Side-chain swaps in an antibody Fv against a GRAM domain-containing protein

The target, a GRAM domain-containing protein from Eubacteriales: MKKNLFIVSFCYHGLLGGDIIADDNAITYKTGKLTIPANLRNLEMKYTDIAGITEDRALFLPAVTIHMRSGESYKFVVFFARKRFCELLRSHGVM

The starting Fv: VH: EVQLLESGGGLVQPGGSLRLSCAASGFTIGEYLMAWVRQAPGKGLEWVSLLIAGDDSAYYADSVKGRFTISRDNSKNTLFLQMNRLRVEDTAVYFCVRASGEYYSPLDLWGRGTLVTVSS VL: DIQMTQSPSTLSASVGDRVTMTCRASQTISDDLAWYQQKPGKAPKLLIYQASTLESGIPSRFSGSGSGTEFTLTISSLQPDDVATYYCQQSEFIWTFGLGTKVEIK

In silico complex, binder last:
């Protein structure tokens, strides 16, 4: 469903295009780009593992940084529906 | 001065190909979401393709998937649309557009358009 | 796809009239709506974004309102220069446009 799919770029030594798909338990970033480590090409971020989010920018582009409870942070440019993306995370208890 | 200038339109037979160009000045196209929007004569506006900032990830309307390819050359600050296997229903003015970086909502910069006529 | 429905298709009014046109989205788009003006033979021009924010350089007689699924564009006092077709466009997802409202002077 398009409302659970978000067109994004992952900020990892540049902007790497892909999709975030949300389900009941997690958001998952997927990309076909091979210039990124394999474990990041299908990056699952369970809501219970997310400590919080920060709304920020990458250059002129609106971005959301996902802060994991483990200490990692993943920054994504969200090209459409950034407000709805953040609201979806909040509806699963992410602050 | 910030502007977009399209070229490459013309008359082509069904099944033919055309390559549209869009030269940008006053800003760097790689920093923005860039797109093509078309308008058939006497009709409304239809999104055709977009290319997200920072890489070559491209998205296409269902009506053009597999036939059209969007790309850019950052060294020439130019956006392209390769149109293959053209059909009569592809006849339209094709606009090069830039999405605002503020909210990815509005198309704040439009070229003047280039006419593609597909006719036998 | 998010379907955008504009009404009326054509609107005729006199110079000086207050005119209002509507745009309805098939699902909520929050305030991610833009309005464009297009004159024959020209590219569309951005008037309003985020439902109600006036683009720089656009006359203050243009205003937008609404959120969710129902939106309006208002011209407080119609001028001859406002004869054009007006399109709404959502950006909650990949863009879709309404079919336009053509504004004429009777």
């Amino acid at each position: 469903m398009k409302k659970n799919l978000f067109i994004v770029s992952f900020c990892y030594h540049g902007l790497l295009g892909g999709d975030i798909i949300a389900d009941d338990n997690a958001i998952t970033y997927k990309t076909g780009k091979l210039t990124i480590p394999a474990n990041l090409r299908n990056l699952e971020m369970k809501y219970t593992d997310i400590a919080g989010i920060t709304e920020d920018r990458a250059l002129f582009l609106p971005a959301v940084t996902i802060h994991m409870r483990s200490g990692e942070s993943y920054k994504f440019v969200v090209f459409f529906a950034r407000k709805r993306f953040c609201e979806l995370l909040r509806s699963h208890g992410v602050m | 001065e910030v502007q977009l200038l399209e070229s490459g339109g013309g008359l082509v037979q069904p099944g033919g190909s055309l390559r549209l160009s869009c030269a940008a000045s006053g800003f760097t196209i790689g920093e923005y979401l860039m797109a093509w929007v078309r308008q058939a004569p006497g009709k409304g506006l239809e999104w055709v393709s977009l290319l997200i900032a920072g890489d070559d990830s491209a998205y296409y309307a269902d009506s053009v998937k597999g036939r059209f390819t969007i790309s850019r050359d950052n060294s020439k600050n130019t956006l392209f649309l390769q149109m293959n296997r053209l059909r009569v229903e592809d006849t339209a003015v094709y606009f090069c557009v830039r999405a605002s970086g503020e909210y990815y909502s509005p198309l704040d910069l439009w070229g003047r358009g280039t006419l593609v006529t597909v006719s036998s | 796809d998010i379907q955008m429905t504009q009404s009326p298709s054509t609107l005729s009014a006199s110079v000086g009239d207050r005119v209002t046109m509507t745009c309805r989205a098939s699902q909520t788009i929050s305030d991610d709506l833009a309005w464009y003006q297009q004159k024959p033979g020209k590219a569309p021009k951005l008037l309003i974004y985020q439902a109600s924010t006036l683009e720089s350089g656009i006359p203050s007689r243009f205003s937008g309102s609404g959120s969710g699924t129902e939106f309006t564009l208002t011209i407080s006092s119609l001028q001859p220069d406002d004869v054009a077709t007006y399109y709404c466009q959502q950006s909650e997802f990949i863009w879709t446009f309404g079919l336009g409202t053509k504004v004429e002077i009777k």

The site combined a hydrophobic patch on strands (I7, L15, L16, L61, P62, V77) and loops (L59, F60, F79, F80) with charged residues including K2, D19, K33, R57 and the helical K83 and R84. Target residues have no prefix, while H: and L: mark the binder's heavy and light chains, each numbered sequentially. All structures and changes in binding were predicted by computation, and none was checked by measurement. The starting Fv served as the first lead.

Carrying I to L at position H:52, design 1 was predicted to be a far stronger binder than the start. In CDR-H2, isoleucine had touched only F79, whereas leucine reached both I7 and F79, perhaps because it branches farther from the backbone. Meanwhile H:Y104 left L61 and F79 for K83. This design became the current lead.

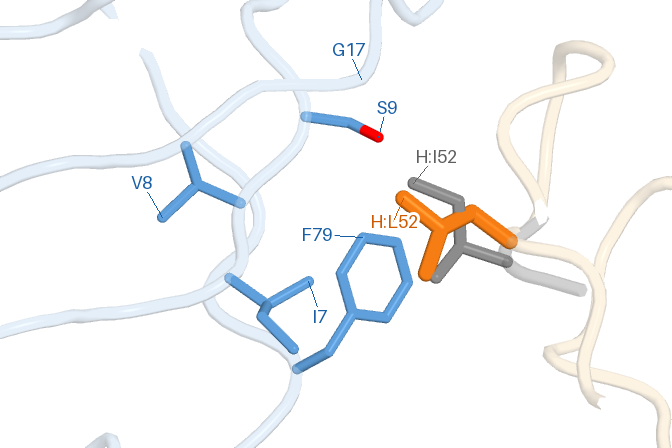
I to L at position H:52 near I7 and F79, with the old side chain gray, the new one orange and target residues blue. Dashes in these pictures mark polar contacts in a single prediction; the text counts only contacts that most of the models share.

Design 2 combined G to Y at position H:54, Y to F at position H:104 and S to G at position H:105, and the predicted effect on binding was an improvement. Where glycine had only grazed L15, H:Y54 lay against L15, L59 and L61. In CDR-H3, H:F104 traded K83 for L61, P62, V77 and F79. Covering more nonpolar surface plausibly outweighed losing the H:S105 hydrogen bond to the F79 backbone and the H:L33 contact with F80, though no single swap could be credited. All three passed into the current lead.

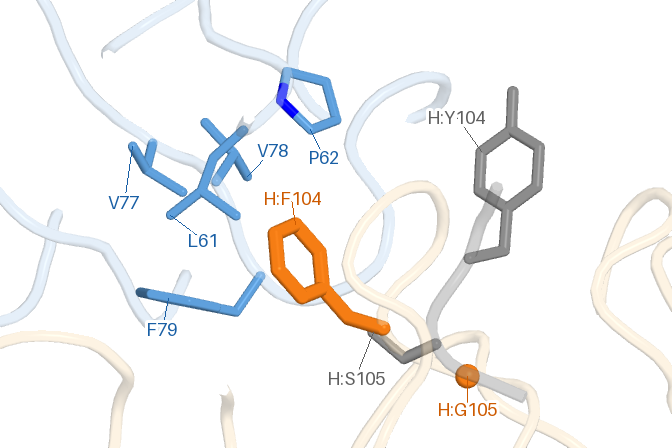
Y to F at position H:104 and S to G at position H:105 near L61, P62, V77 and F79, with the old binder laid onto the new pose.

Introducing L to W at position H:52 in design 3 sharply lowered predicted affinity. Tryptophan kept I7 and F79, added S9 and G17, and hydrogen-bonded to the V8 backbone. These gains did not explain the drop, although the large ring may have crowded the strands.

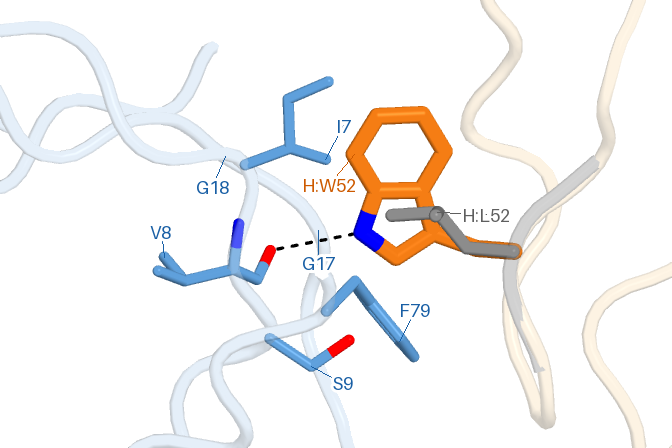
L to W at position H:52 beside I7, V8, S9, G17 and F79.

With L to M at position H:52, Y to N at position H:54 and F to R at position H:104, design 4 was expected to bind far more weakly than the current lead. It could not be placed reliably on the target. All three old residues had rested on the hydrophobic patch, which probably suited the more polar set poorly.

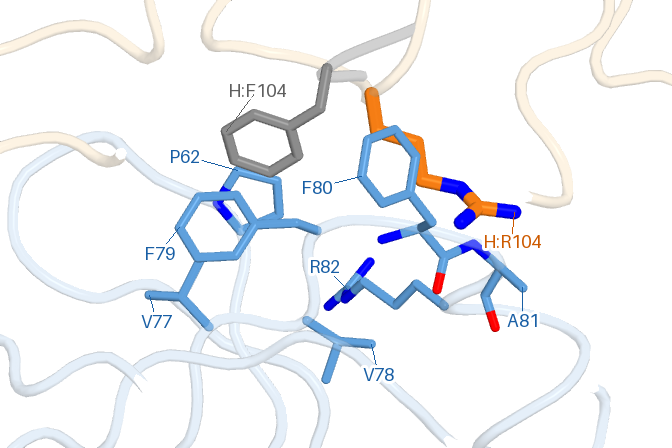
F to R at position H:104 near P62, V77 and F79, with the variant laid onto the earlier pose.

In design 5, the computed effect of F to Y at position H:104 was a reduction in binding. The restored tyrosine made no stable contact, where phenylalanine had met L61, P62, V77 and F79. This isolated one swap from design 2 and suggested that a hydroxyl was costly to bury there.

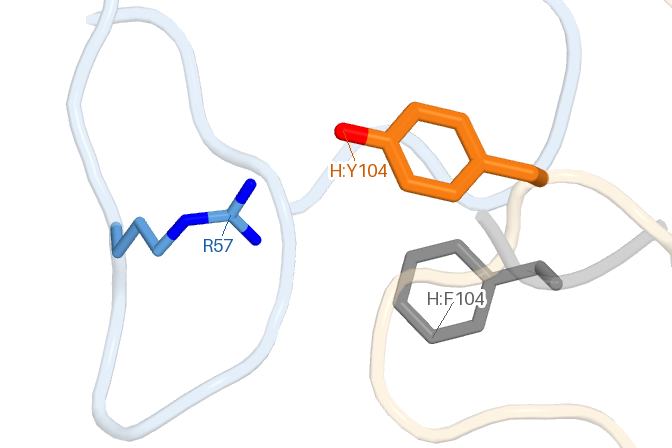
F to Y at position H:104 with R57, the old binder laid onto the new pose.

Introducing D to Y at position L:31 in design 6 greatly lowered modelled affinity. The CDR-L1 aspartate had formed a salt bridge with K83, while tyrosine found no lasting partner, and L:F93 came away from L5 and I7. The charge pair may have helped anchor the light chain.

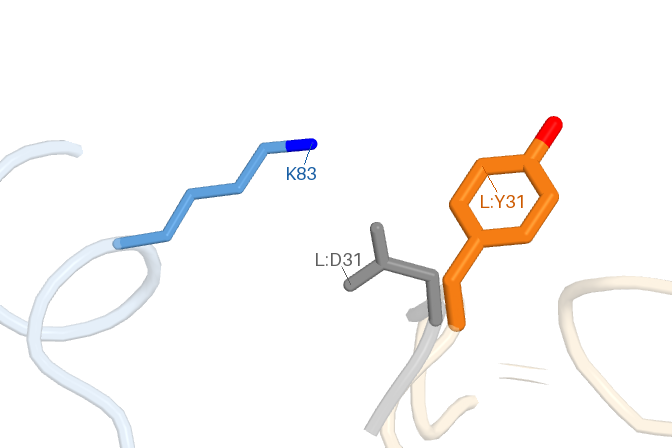
D to Y at position L:31 beside K83.

Carrying S to N at position L:30, design 7 was predicted to bind about as well as the current lead. Serine had only brushed K83 and asparagine held no contact, so little seemed to depend on this position. The swap was not kept.

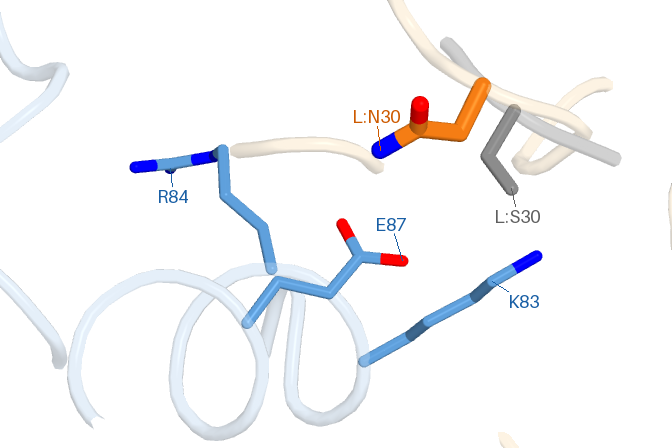
S to N at position L:30 near K83, R84 and E87.

In design 8, the predicted effect of Y to R at position H:59 was an improvement in binding. Tyrosine had leaned on I7 and hydrogen-bonded to D19. Arginine kept I7, formed a salt bridge with D19 and hydrogen-bonded to the G18 backbone, so its long stem and charged tip apparently suited this mixed surface. L:D1 also gained a salt bridge with K2. This design became the current lead.

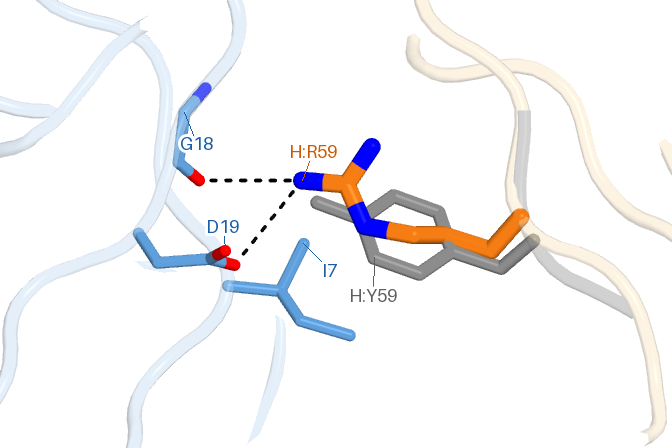
Y to R at position H:59 beside I7, G18 and D19.

Introducing L to R at position H:33 in design 9 cut predicted affinity steeply. The CDR-H1 leucine had rested on F79, whereas arginine hydrogen-bonded to that residue's backbone and touched F80. H:D55 gained a hydrogen bond to S9, but H:S57 lost K33, H:F104 lost V77 and L:D1 lost K2. A long, charged side chain here probably unsettled the wider interface.

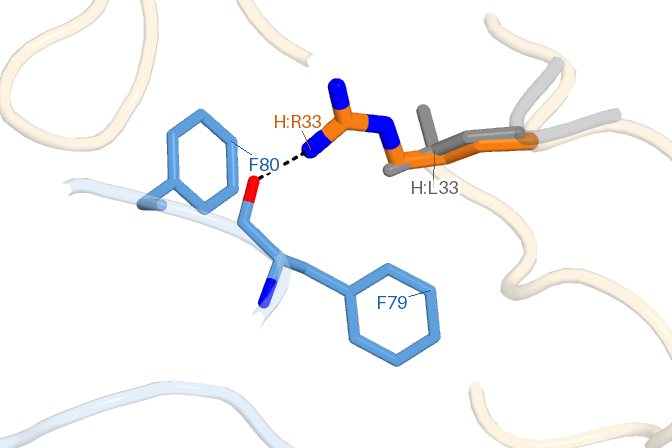
L to R at position H:33 beside F79 and F80.

With L to I at position H:33, design 10 was expected to be a weaker binder than the current lead. Isoleucine still met F79, and the only loss was the packing of L:E92 against R84, so the contacts explained little.

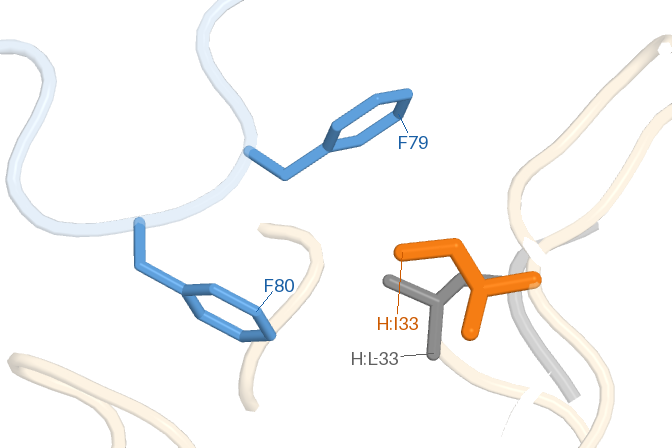
L to I at position H:33 beside F79 and F80.

In design 11, the modelled effect of L to F at position H:33 was a large reduction in binding. The ring reached F80 as well as F79, but L:D1 and L:F93 both lost K2. Together, these substitutions suggested that the position needed leucine's shape as well as its nonpolar character.

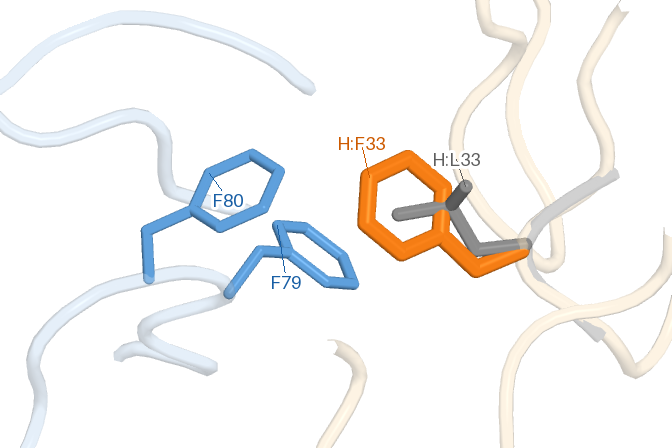
L to F at position H:33 beside F79 and F80.

Design 12 introduced L to W at position H:52, Y to F at position H:103 and E to K at position L:92, which greatly lowered predicted affinity. No dependable pose emerged. The tryptophan had already fared badly alone, and H:Y103 had only skimmed F79. L:E92 had touched A81 and paired with R84, which lysine would probably repel.

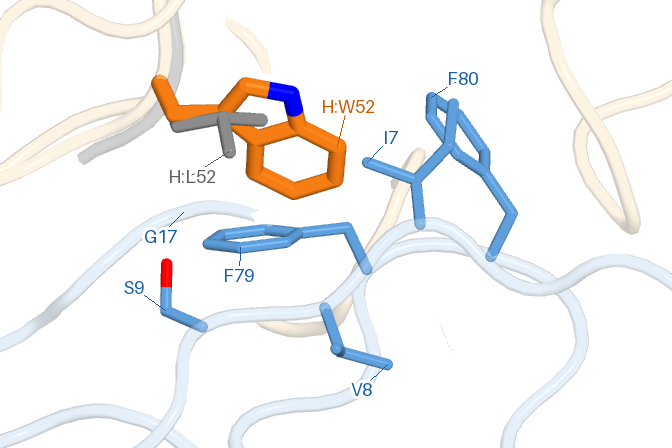
L to W at position H:52 near I7, F79 and F80, with the variant laid onto the earlier pose.

Carrying Y to D at position H:54, design 13 was predicted to be a weaker binder than the current lead. Aspartate kept L15 but lost L59 and L61, probably being too short and polar to span the leucines. H:S57 gained a hydrogen bond to the G17 backbone, while L:D1 lost K2 and L:E92 lost A81.

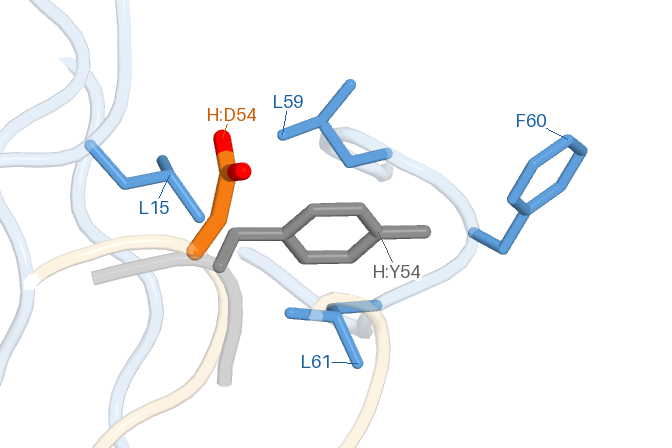
Y to D at position H:54 near L15, L59 and L61.

Design 14 combined D to S at position H:55, E to T at position H:102 and S to N at position L:91, and the computed effect was a large reduction in binding. Its pose was uncertain. Previously H:D55 had touched L15, L16 and the G17 backbone and paired with K33, H:E102 had paired with R57, and L:S91 had scarcely reached F80 and A81. Removing both salt bridges was a plausible cause, but the swaps were not tested separately.

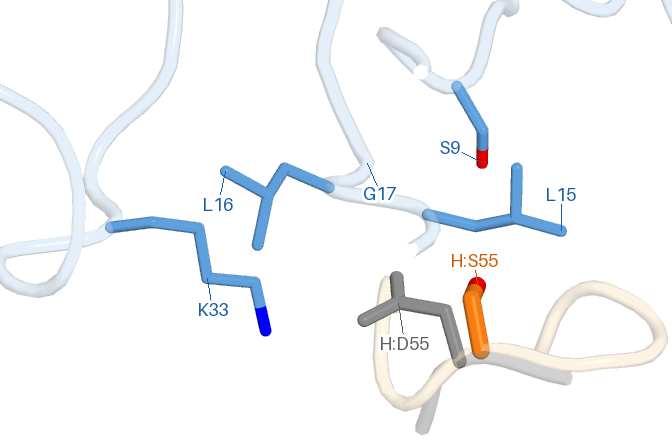
D to S at position H:55 near L15, L16, G17 and K33.

Introducing L to G at position H:50 in design 15 sharply lowered expected affinity. Leucine had sat against F80, which glycine could not reach, and L:I94 lost that ring too. The swap probably opened a gap in the packing around F80.

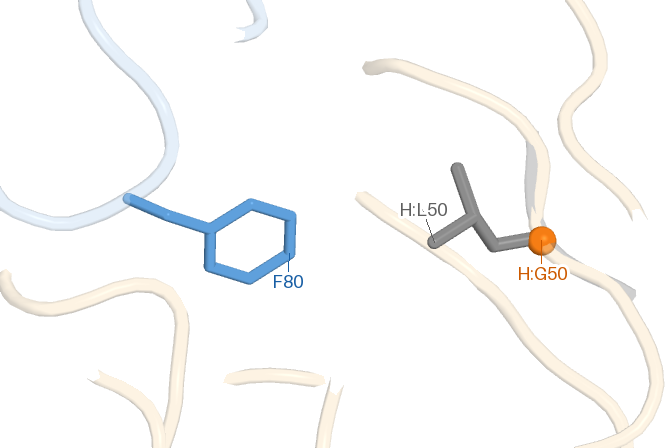
L to G at position H:50 beside F80.

With S to Q at position H:57, R to M at position H:59 and E to F at position H:102, design 16 was predicted to be a far weaker binder than the current lead. Its placement was too doubtful to assign contacts. The swaps replaced the serine bonded to K33 and removed the charges paired with D19 and R57, and any of these changes could have contributed.

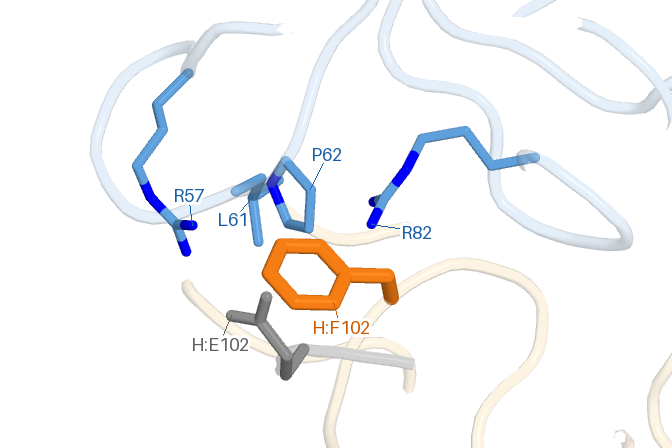
E to F at position H:102 near R57, L61, P62 and R82, with the variant laid onto the earlier pose.

Design 8 was the best overall and was predicted to bind far better than the start, with a confidently modelled interface. It carried H:L52, H:Y54, H:R59, H:F104 and H:G105, and an unchanged light chain.

Its sequence: VH: EVQLLESGGGLVQPGGSLRLSCAASGFTIGEYLMAWVRQAPGKGLEWVSLLLAYDDSARYADSVKGRFTISRDNSKNTLFLQMNRLRVEDTAVYFCVRASGEYFGPLDLWGRGTLVTVSS VL: DIQMTQSPSTLSASVGDRVTMTCRASQTISDDLAWYQQKPGKAPKLLIYQASTLESGIPSRFSGSGSGTEFTLTISSLQPDDVATYYCQQSEFIWTFGLGTKVEIK

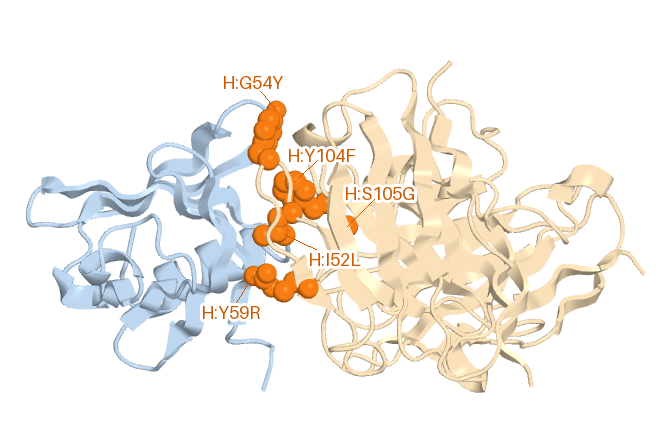
The whole final complex, with the target pale blue, the binder pale orange and side chains that differ from the start as orange spheres.

The predictions favored a closely fitted nonpolar core. This meant leucines at H:33, H:50 and H:52 against F79, F80 and I7, tyrosine at H:54 across L15, L59 and L61, and phenylalanine at H:104 against L61, P62, V77 and F79. Around the core they favored complementary charges, with arginine at H:59 for D19 and aspartate at L:31 for K83. Acidic residues at H:55, H:102 and L:92, facing K33, R57 and R84, also appeared worth keeping, though that evidence came only from combined swaps. The predictions argued against putting charge into the core, adding a hydroxyl at H:104, stripping the side chain from H:50, or placing isoleucine or an aromatic ring at H:33 or H:52, even where the ring made more contacts.